Researcher: The binder covers a strand edge and the neighbouring helices on the GIY-YIG domain of excinuclease Cho from Escherichia coli O157:H7.

Target: TRPGVYLFHGESDTMPLYIGKSVNIRSRVLSHLRTPDEAAMLRQSRRISWICTAGEIGALLLEARLIKEQQPLFNK

Starting minibinder, 85 residues: DEDDSDDLEELFEEAIEGGGGDGTVYLDDEEDKELVEKVKELLKESSPNREDIIEIFDELAEEAEEKDDIELLVRRMIVIIRILQ

The two are predicted to dock like this:
């Protein structure tokens, strides 16, 4: 597993839909596909981007910073 | 030591630089379109249920994670998103 963060983007280039750690992207997507009420994020998605990091601590710190800075719509 | 702010910024820089790359893939990327259509054709032949499809792509995504190929992982996730929407 390669550490990092991923971002789901919709029509906005400035506010992503969701930000998470790359170790979780697989389970997160599959969870959304199994839970119709949570499918809105996937349905609005146009692009997925990622930033790899050297380790999981870096991914955790980057995730926290990006969530604070970019205020994604579907993060809690 | 009193450089907590510099330490955090340095950790971010090292984390990003050491990760080996960033990227982006659009859900309607032309490279994936051919694969999506091929998979749809195969699914019509065998008619697996939704959970079987999810399990197949879960295994394909796990394979991409084992190879440390995050672009492949993202592309496989996009395929199943397109097939099951």
């Amino acid at each position: 597993t390669r550490p990092g963060v991923y971002l789901f983007h919709g029509e906005s280039d400035t506010m992503p839909l969701y930000i998470g750690k790359s170790v979780n992207i697989r389970s997160r997507v599959l969870s959304h596909l199994r839970t119709p009420d949570e499918a809105a994020m996937l349905r609005q998605s146009r692009r997925i981007s990622w930033i790899c990091t050297a380790g999981e601590i870096g991914a955790l710190l980057l995730e926290a910073r990006l969530i604070k800075e970019q205020q994604p719509l579907f993060n809690k | 030591d009193e450089d907590d702010s510099d330490d955090l910024e340095e950790l971010f820089e090292e984390a990003i630089e050491g990760g080996g790359g960033d990227g982006t893939v659009y859900l309607d990327d032309e490279e994936d379109k051919e694969l999506v259509e091929k998979v749809k054709e195969l699914l019509k032949e065998s008619s697996p249920n939704r959970e079987d499809i999810i399990e197949i792509f879960d295994e394909l995504a796990e394979e991409a994670e084992e190879k440390d190929d995050i672009e492949l992982l993202v592309r496989r996730m996009i395929v199943i998103i397109r097939i099951l929407q």

How do they fit together?

Modeller: Every structure and outcome here is computed, and none comes from an assay. The binder's strand pairs with the target's around Ile48 and Trp50. Its third helix sets acidic residues against target Arg26 and Arg34, its fourth covers a hydrophobic patch, and its first lies on target Leu61 and Leu62.

Researcher: Each mutant alters the working design, the best binder so far. What about p.Tyr26Val, p.Glu51Asp and p.Leu73Val together?

Modeller: The calculation strongly disfavors them. Binder Tyr26 lay against target Arg47, Glu51 paired with target Arg34, and Leu73 touched target Ile25. All three side chains shorten and may lose reach, but no reliable complex emerges to show it.

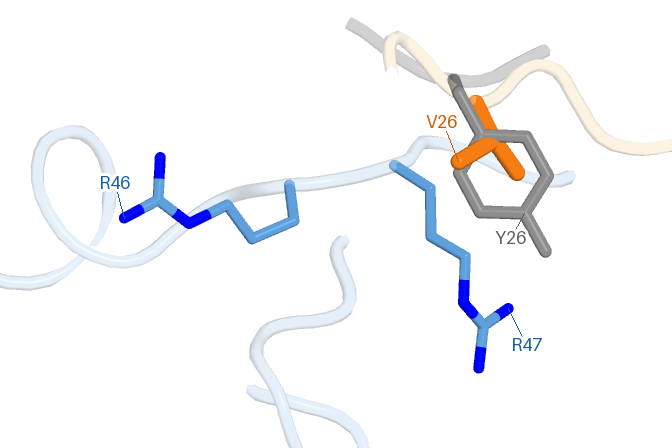
Binder p.Tyr26Val near target Arg46 and Arg47, with the old side chain gray, the new one orange and target residues blue. In every panel, a dashed line is a polar contact in that particular model; a bond that most other predictions lack is treated as absent in the text.

Researcher: And p.Ala61Gly with p.Leu73Ile?

Modeller: They are predicted to be very harmful. In the binder, Gly61 nearly loses alanine's contact with target Arg26, while Ile73 keeps target Ile25 and adds Arg26. Both replacements suit helices less well, which may be the cost.

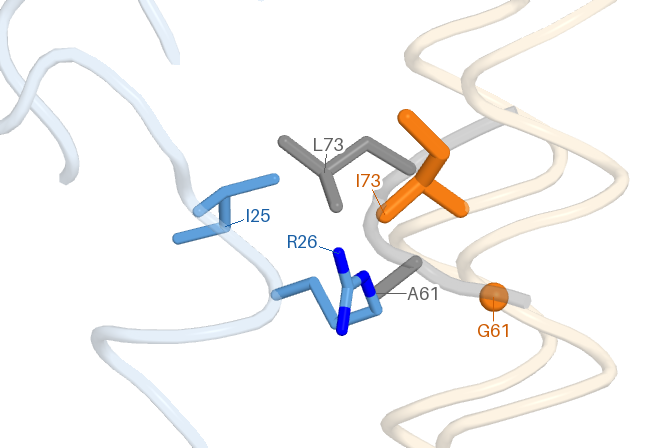
Binder p.Leu73Ile and p.Ala61Gly near target Ile25 and Arg26.

Researcher: What of p.Tyr26Asp with p.Asp68Val?

Modeller: This mutant is heavily disfavored, and its placement is uncertain. It removes the ring beside target Arg47 and the loop acid beside target Arg2. Either loss could matter.

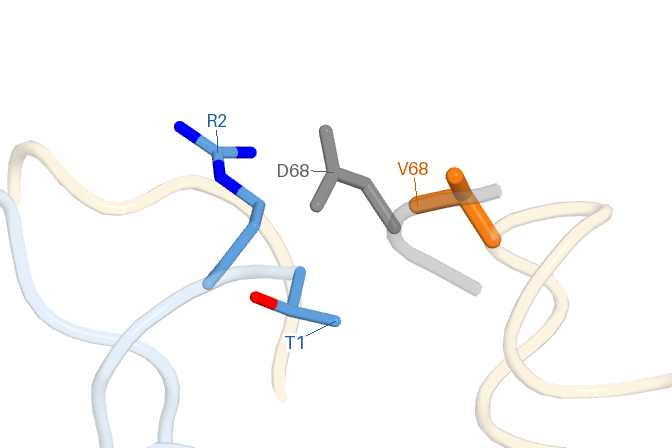
Binder p.Asp68Val near target Thr1 and Arg2.

Researcher: How do p.Asp22Val and p.Tyr26Glu fare?

Modeller: The prediction is that they are harmful. Both new side chains keep the old target partners, Ile51 and Arg47 respectively, but binder Thr24 loses its hydrogen bond to Arg47. Glutamate forms no salt bridge there, and may support the arginine less well than a flat ring.

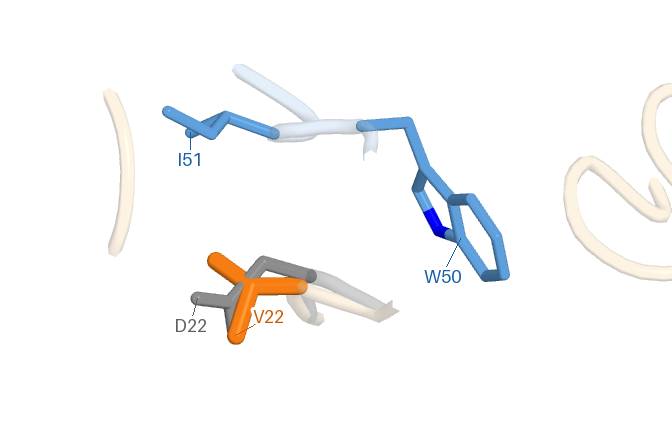
Binder p.Asp22Val near target Trp50 and Ile51.

Researcher: Take p.Gly23Leu, p.Leu27Tyr and p.Glu65Lys.

Modeller: They are strongly disfavored, leaving no trustworthy docking. Binder Gly23 paired with target Trp50's backbone, Leu27 nestled against target Ser45 through Ile48, and Glu65 formed a salt bridge with target Arg26. Added bulk could crowd the strand, and lysine could repel Arg26.

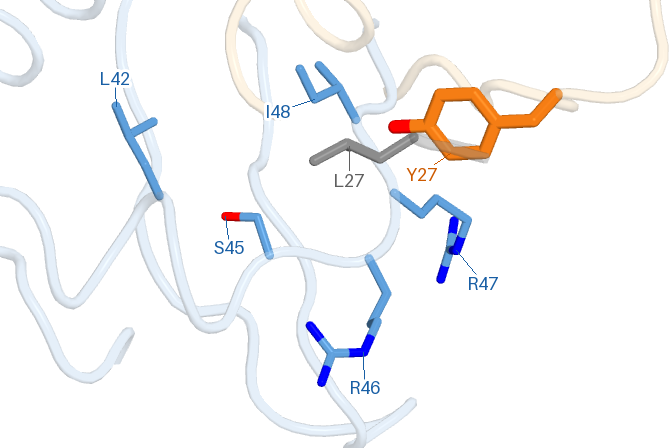
Binder p.Leu27Tyr, overlaid on the earlier pose, near target Leu42 and Ser45 through Ile48.

Researcher: What happens with p.Gly18His and p.Gly19Met?

Modeller: They are predicted to be harmless, with no real gain. The loop glycines only grazed target Thr53 and Ala54. Now histidine rests on target Ile51 and methionine on Thr53 and Ala54, so extra contact is not necessarily rewarded. The working design stays.

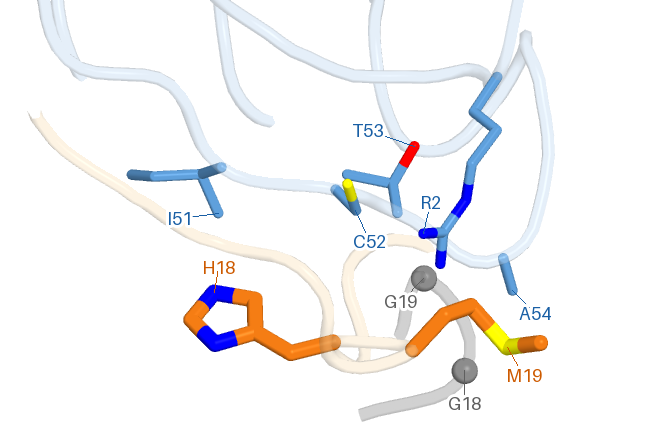
Binder p.Gly18His and p.Gly19Met near target Arg2 and Ile51 through Ala54.

Researcher: And p.Gly23Ala with p.Asp68Arg?

Modeller: That pair is predicted to be very harmful, and no dependable pose results. Alanine adds a methyl where the binder's strand meets target Trp50, and arginine brings like charge toward target Arg2. Either crowding or repulsion is plausible.

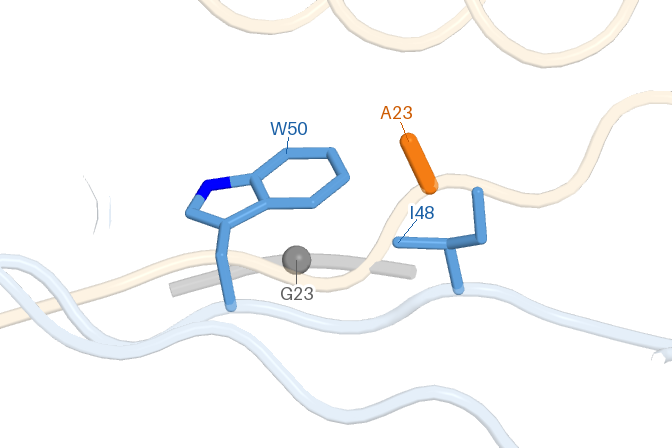
Binder p.Gly23Ala, overlaid on the earlier pose, near target Ile48 and Trp50.

Researcher: What about p.Ser5Pro, p.Glu55Asp and p.Arg82Asn?

Modeller: The calculation favors them, and all three enter the working design. Binder Asp55 forms a salt bridge with target Arg34, where glutamate had no lasting contact. Positions 5 and 82 stay off the interface. The bridge is a plausible reason, though no mutation is isolated.

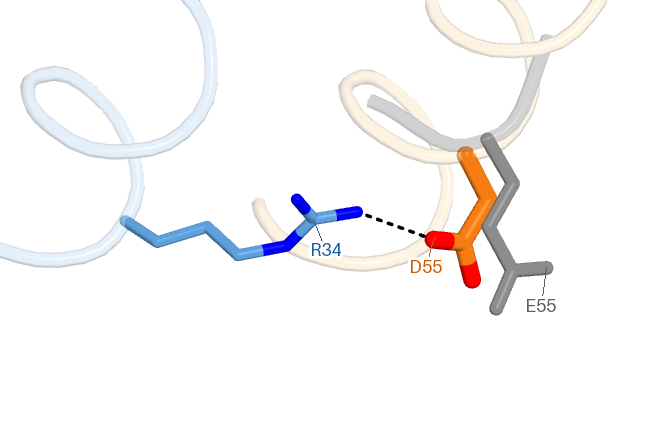
Binder p.Glu55Asp near target Arg34.

Researcher: From there, p.Leu27Tyr, p.Glu62Lys and p.Ile70Met?

Modeller: This combination is disfavored. Binder Tyr27 keeps the backbone bond to target Arg46 but loses leucine's packing, and Lys62 forfeits the salt bridge to target Arg26. Those losses may outweigh Met70 touching target Arg2 as well as Trp50.

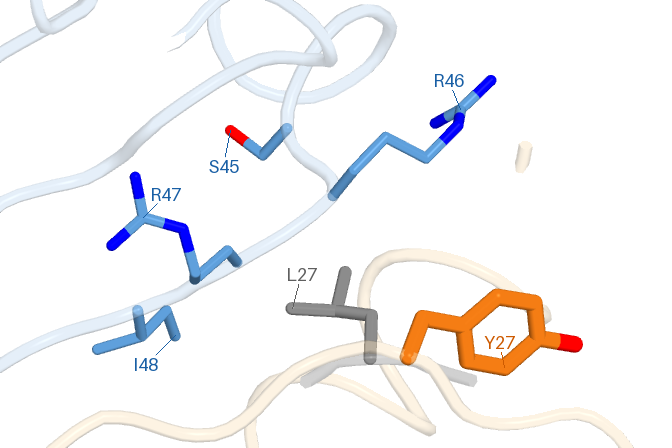
Binder p.Leu27Tyr near target Ser45 through Ile48.

Researcher: How about p.Gly23Lys with p.Val25Ile?

Modeller: Predicted to be very harmful. Both positions keep their strand pairing and both touch target Trp50, yet binder Gly20 and Gly21 lose backbone bonds to target Arg2 and Trp50. A side chain at 23 may displace the preceding loop.

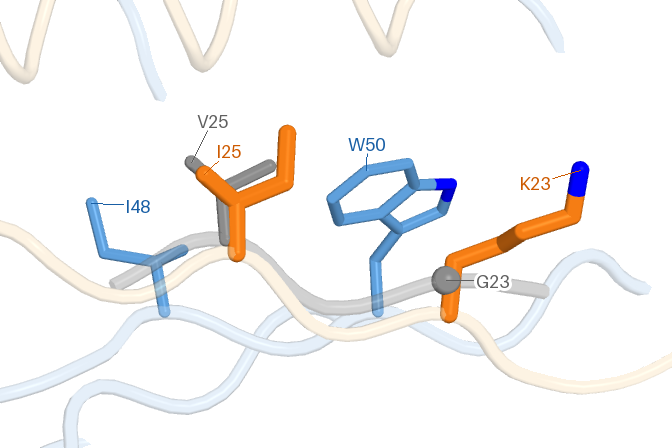
Binder p.Val25Ile and p.Gly23Lys near target Ile48 and Trp50.

Researcher: And p.Leu27Ala, p.Asp58Pro and p.Ala61Ser?

Modeller: The calculation disfavors them. Of leucine's target partners, binder Ala27 retains only Arg46. Pro58 loses the salt bridges to target Arg26 and Arg34 and may distort its helix. A new hydrogen bond from binder Ser61 to Arg26 apparently cannot compensate.

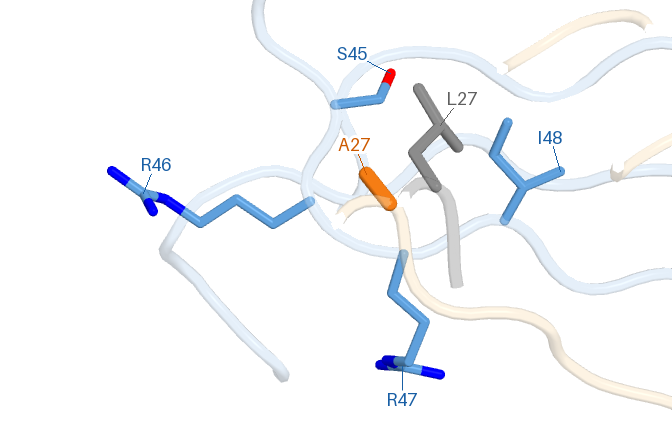
Binder p.Leu27Ala near target Ser45 through Ile48.

Researcher: What does p.Leu27Met do alongside p.Glu65Arg?

Modeller: The mutant is predicted to be harmful. Methionine keeps most of leucine's packing, missing only target Arg47. Binder Arg65 abandons glutamate's contacts with target Thr1 and Arg26, which makes the charge reversal the likelier cause.

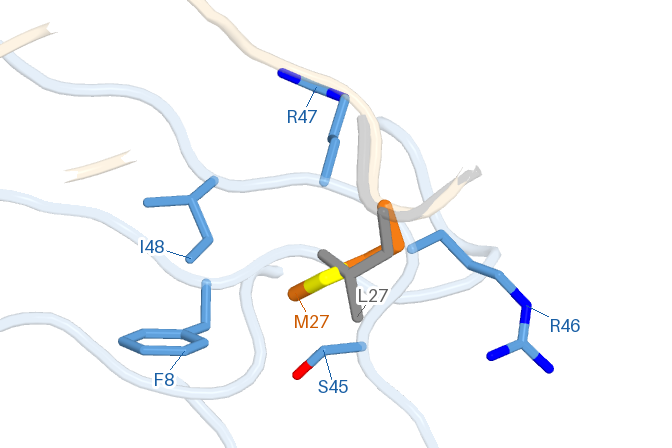
Binder p.Leu27Met near target Phe8 and Ser45 through Ile48.

Researcher: Consider p.Val25Met with p.Ile70Met.

Modeller: They are predicted to be helpful, and both join the working design. Binder Met25 preserves valine's backbone pairing with target Ile48 and its packing on Trp50. Met70 keeps Trp50 and also reaches target Ser22, while binder Glu65 gains a backbone bond to target Thr1. Flexible methionine may fit better around the tryptophan, although some contacts elsewhere lapse.

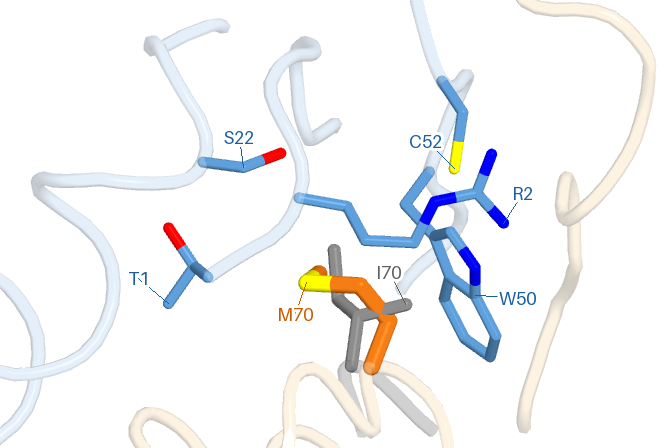
Binder p.Ile70Met near target Thr1, Arg2, Ser22, Trp50 and Cys52.

Researcher: What about p.Gly21Pro and p.Asp22Val?

Modeller: These are disfavored. Binder Pro21 trades a bond to target Trp50 for contact with Cys52, and Val22 keeps target Ile51 but loses aspartate's bond to Cys52. Binder Glu17 and Gly18 also lose backbone bonds, suggesting that the stiffer loop follows the target less well.

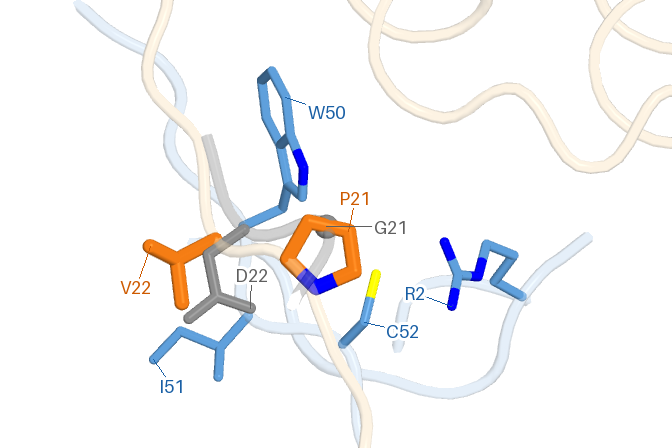
Binder p.Gly21Pro and p.Asp22Val near target Arg2 and Trp50 through Cys52.

Researcher: And p.Thr24Glu with p.Met25Val?

Modeller: The predicted effect is neutral, so neither is kept. Binder Glu24 replaces threonine's hydrogen bonds to target Arg47 and Ile48 with a salt bridge to Arg47. Val25 makes the same contacts as methionine, hinting that Met70 drove the earlier gain, unless these two mutations offset each other.

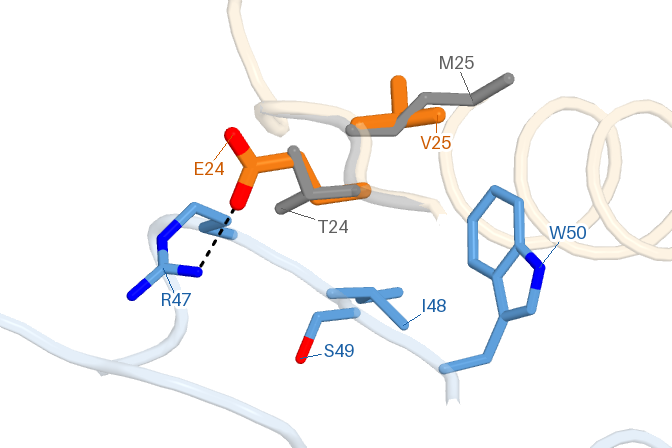
Binder p.Thr24Glu and p.Met25Val near target Arg47 through Trp50.

Researcher: How does p.Val74Met with p.Ile80Leu come out?

Modeller: It is strongly disfavored by the calculation. Binder Met74 adds target Ile25 to valine's partners, Ile48 and Trp50, and Leu80 stays on target Leu33. However, binder Glu65 loses its backbone bond to target Thr1, and Asp68 leaves target Arg2. Methionine may overfill the space and shift the helix.

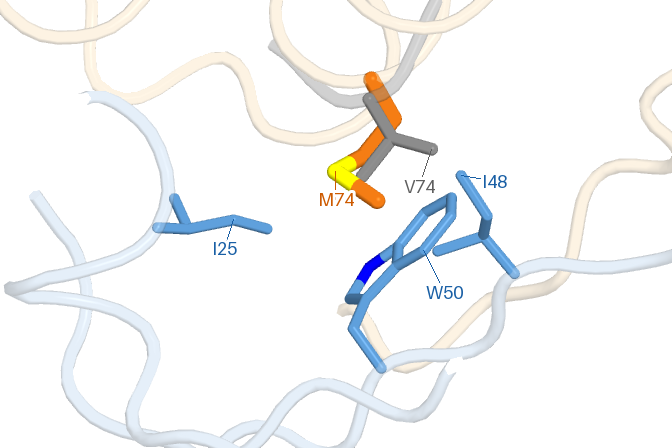
Binder p.Val74Met near target Ile25, Ile48 and Trp50.

Researcher: Which design is best overall?

Modeller: The one carrying p.Ser5Pro, p.Val25Met, p.Glu55Asp, p.Met70 in place of isoleucine, and p.Arg82Asn. The calculation strongly favors it over the start and models its interface confidently.

Final binder: DEDDPDDLEELFEEAIEGGGGDGTMYLDDEEDKELVEKVKELLKESSPNREDIIDIFDELAEEAEEKDDMELLVRRMIVIINILQ

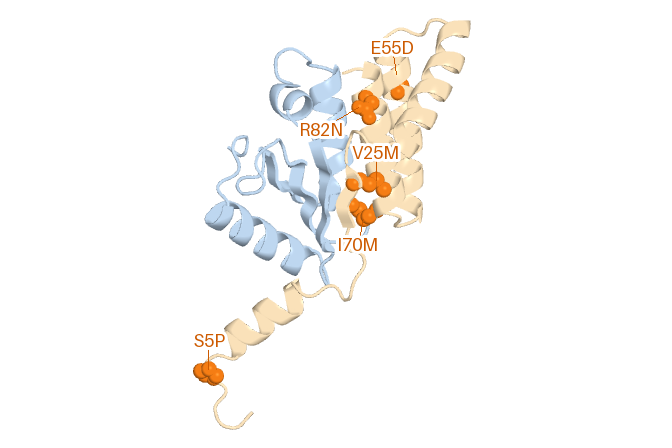
The final complex, with the target pale blue, the binder pale orange and side chains that differ from the start as orange spheres.

Researcher: So what does this target want?

Modeller: The mutations came in groups, so individual preferences are inferred. The predictions favor a binder strand paired along target Arg46 to Trp50, with glycine at binder position 23, valine or methionine at 25, tyrosine at 26 and leucine at 27. They favor acids at binder positions 51, 55, 58, 62, 65 and 68, facing target Arg34, Arg26 and Arg2. Over the target's hydrophobic patch, they favor binder Met70, Leu73, Val74 and Ile80. They weigh against positive charge facing those arginines, a side chain at 23, a stiffened loop before the strand, glycine or proline within the third helix, and extra bulk at 74.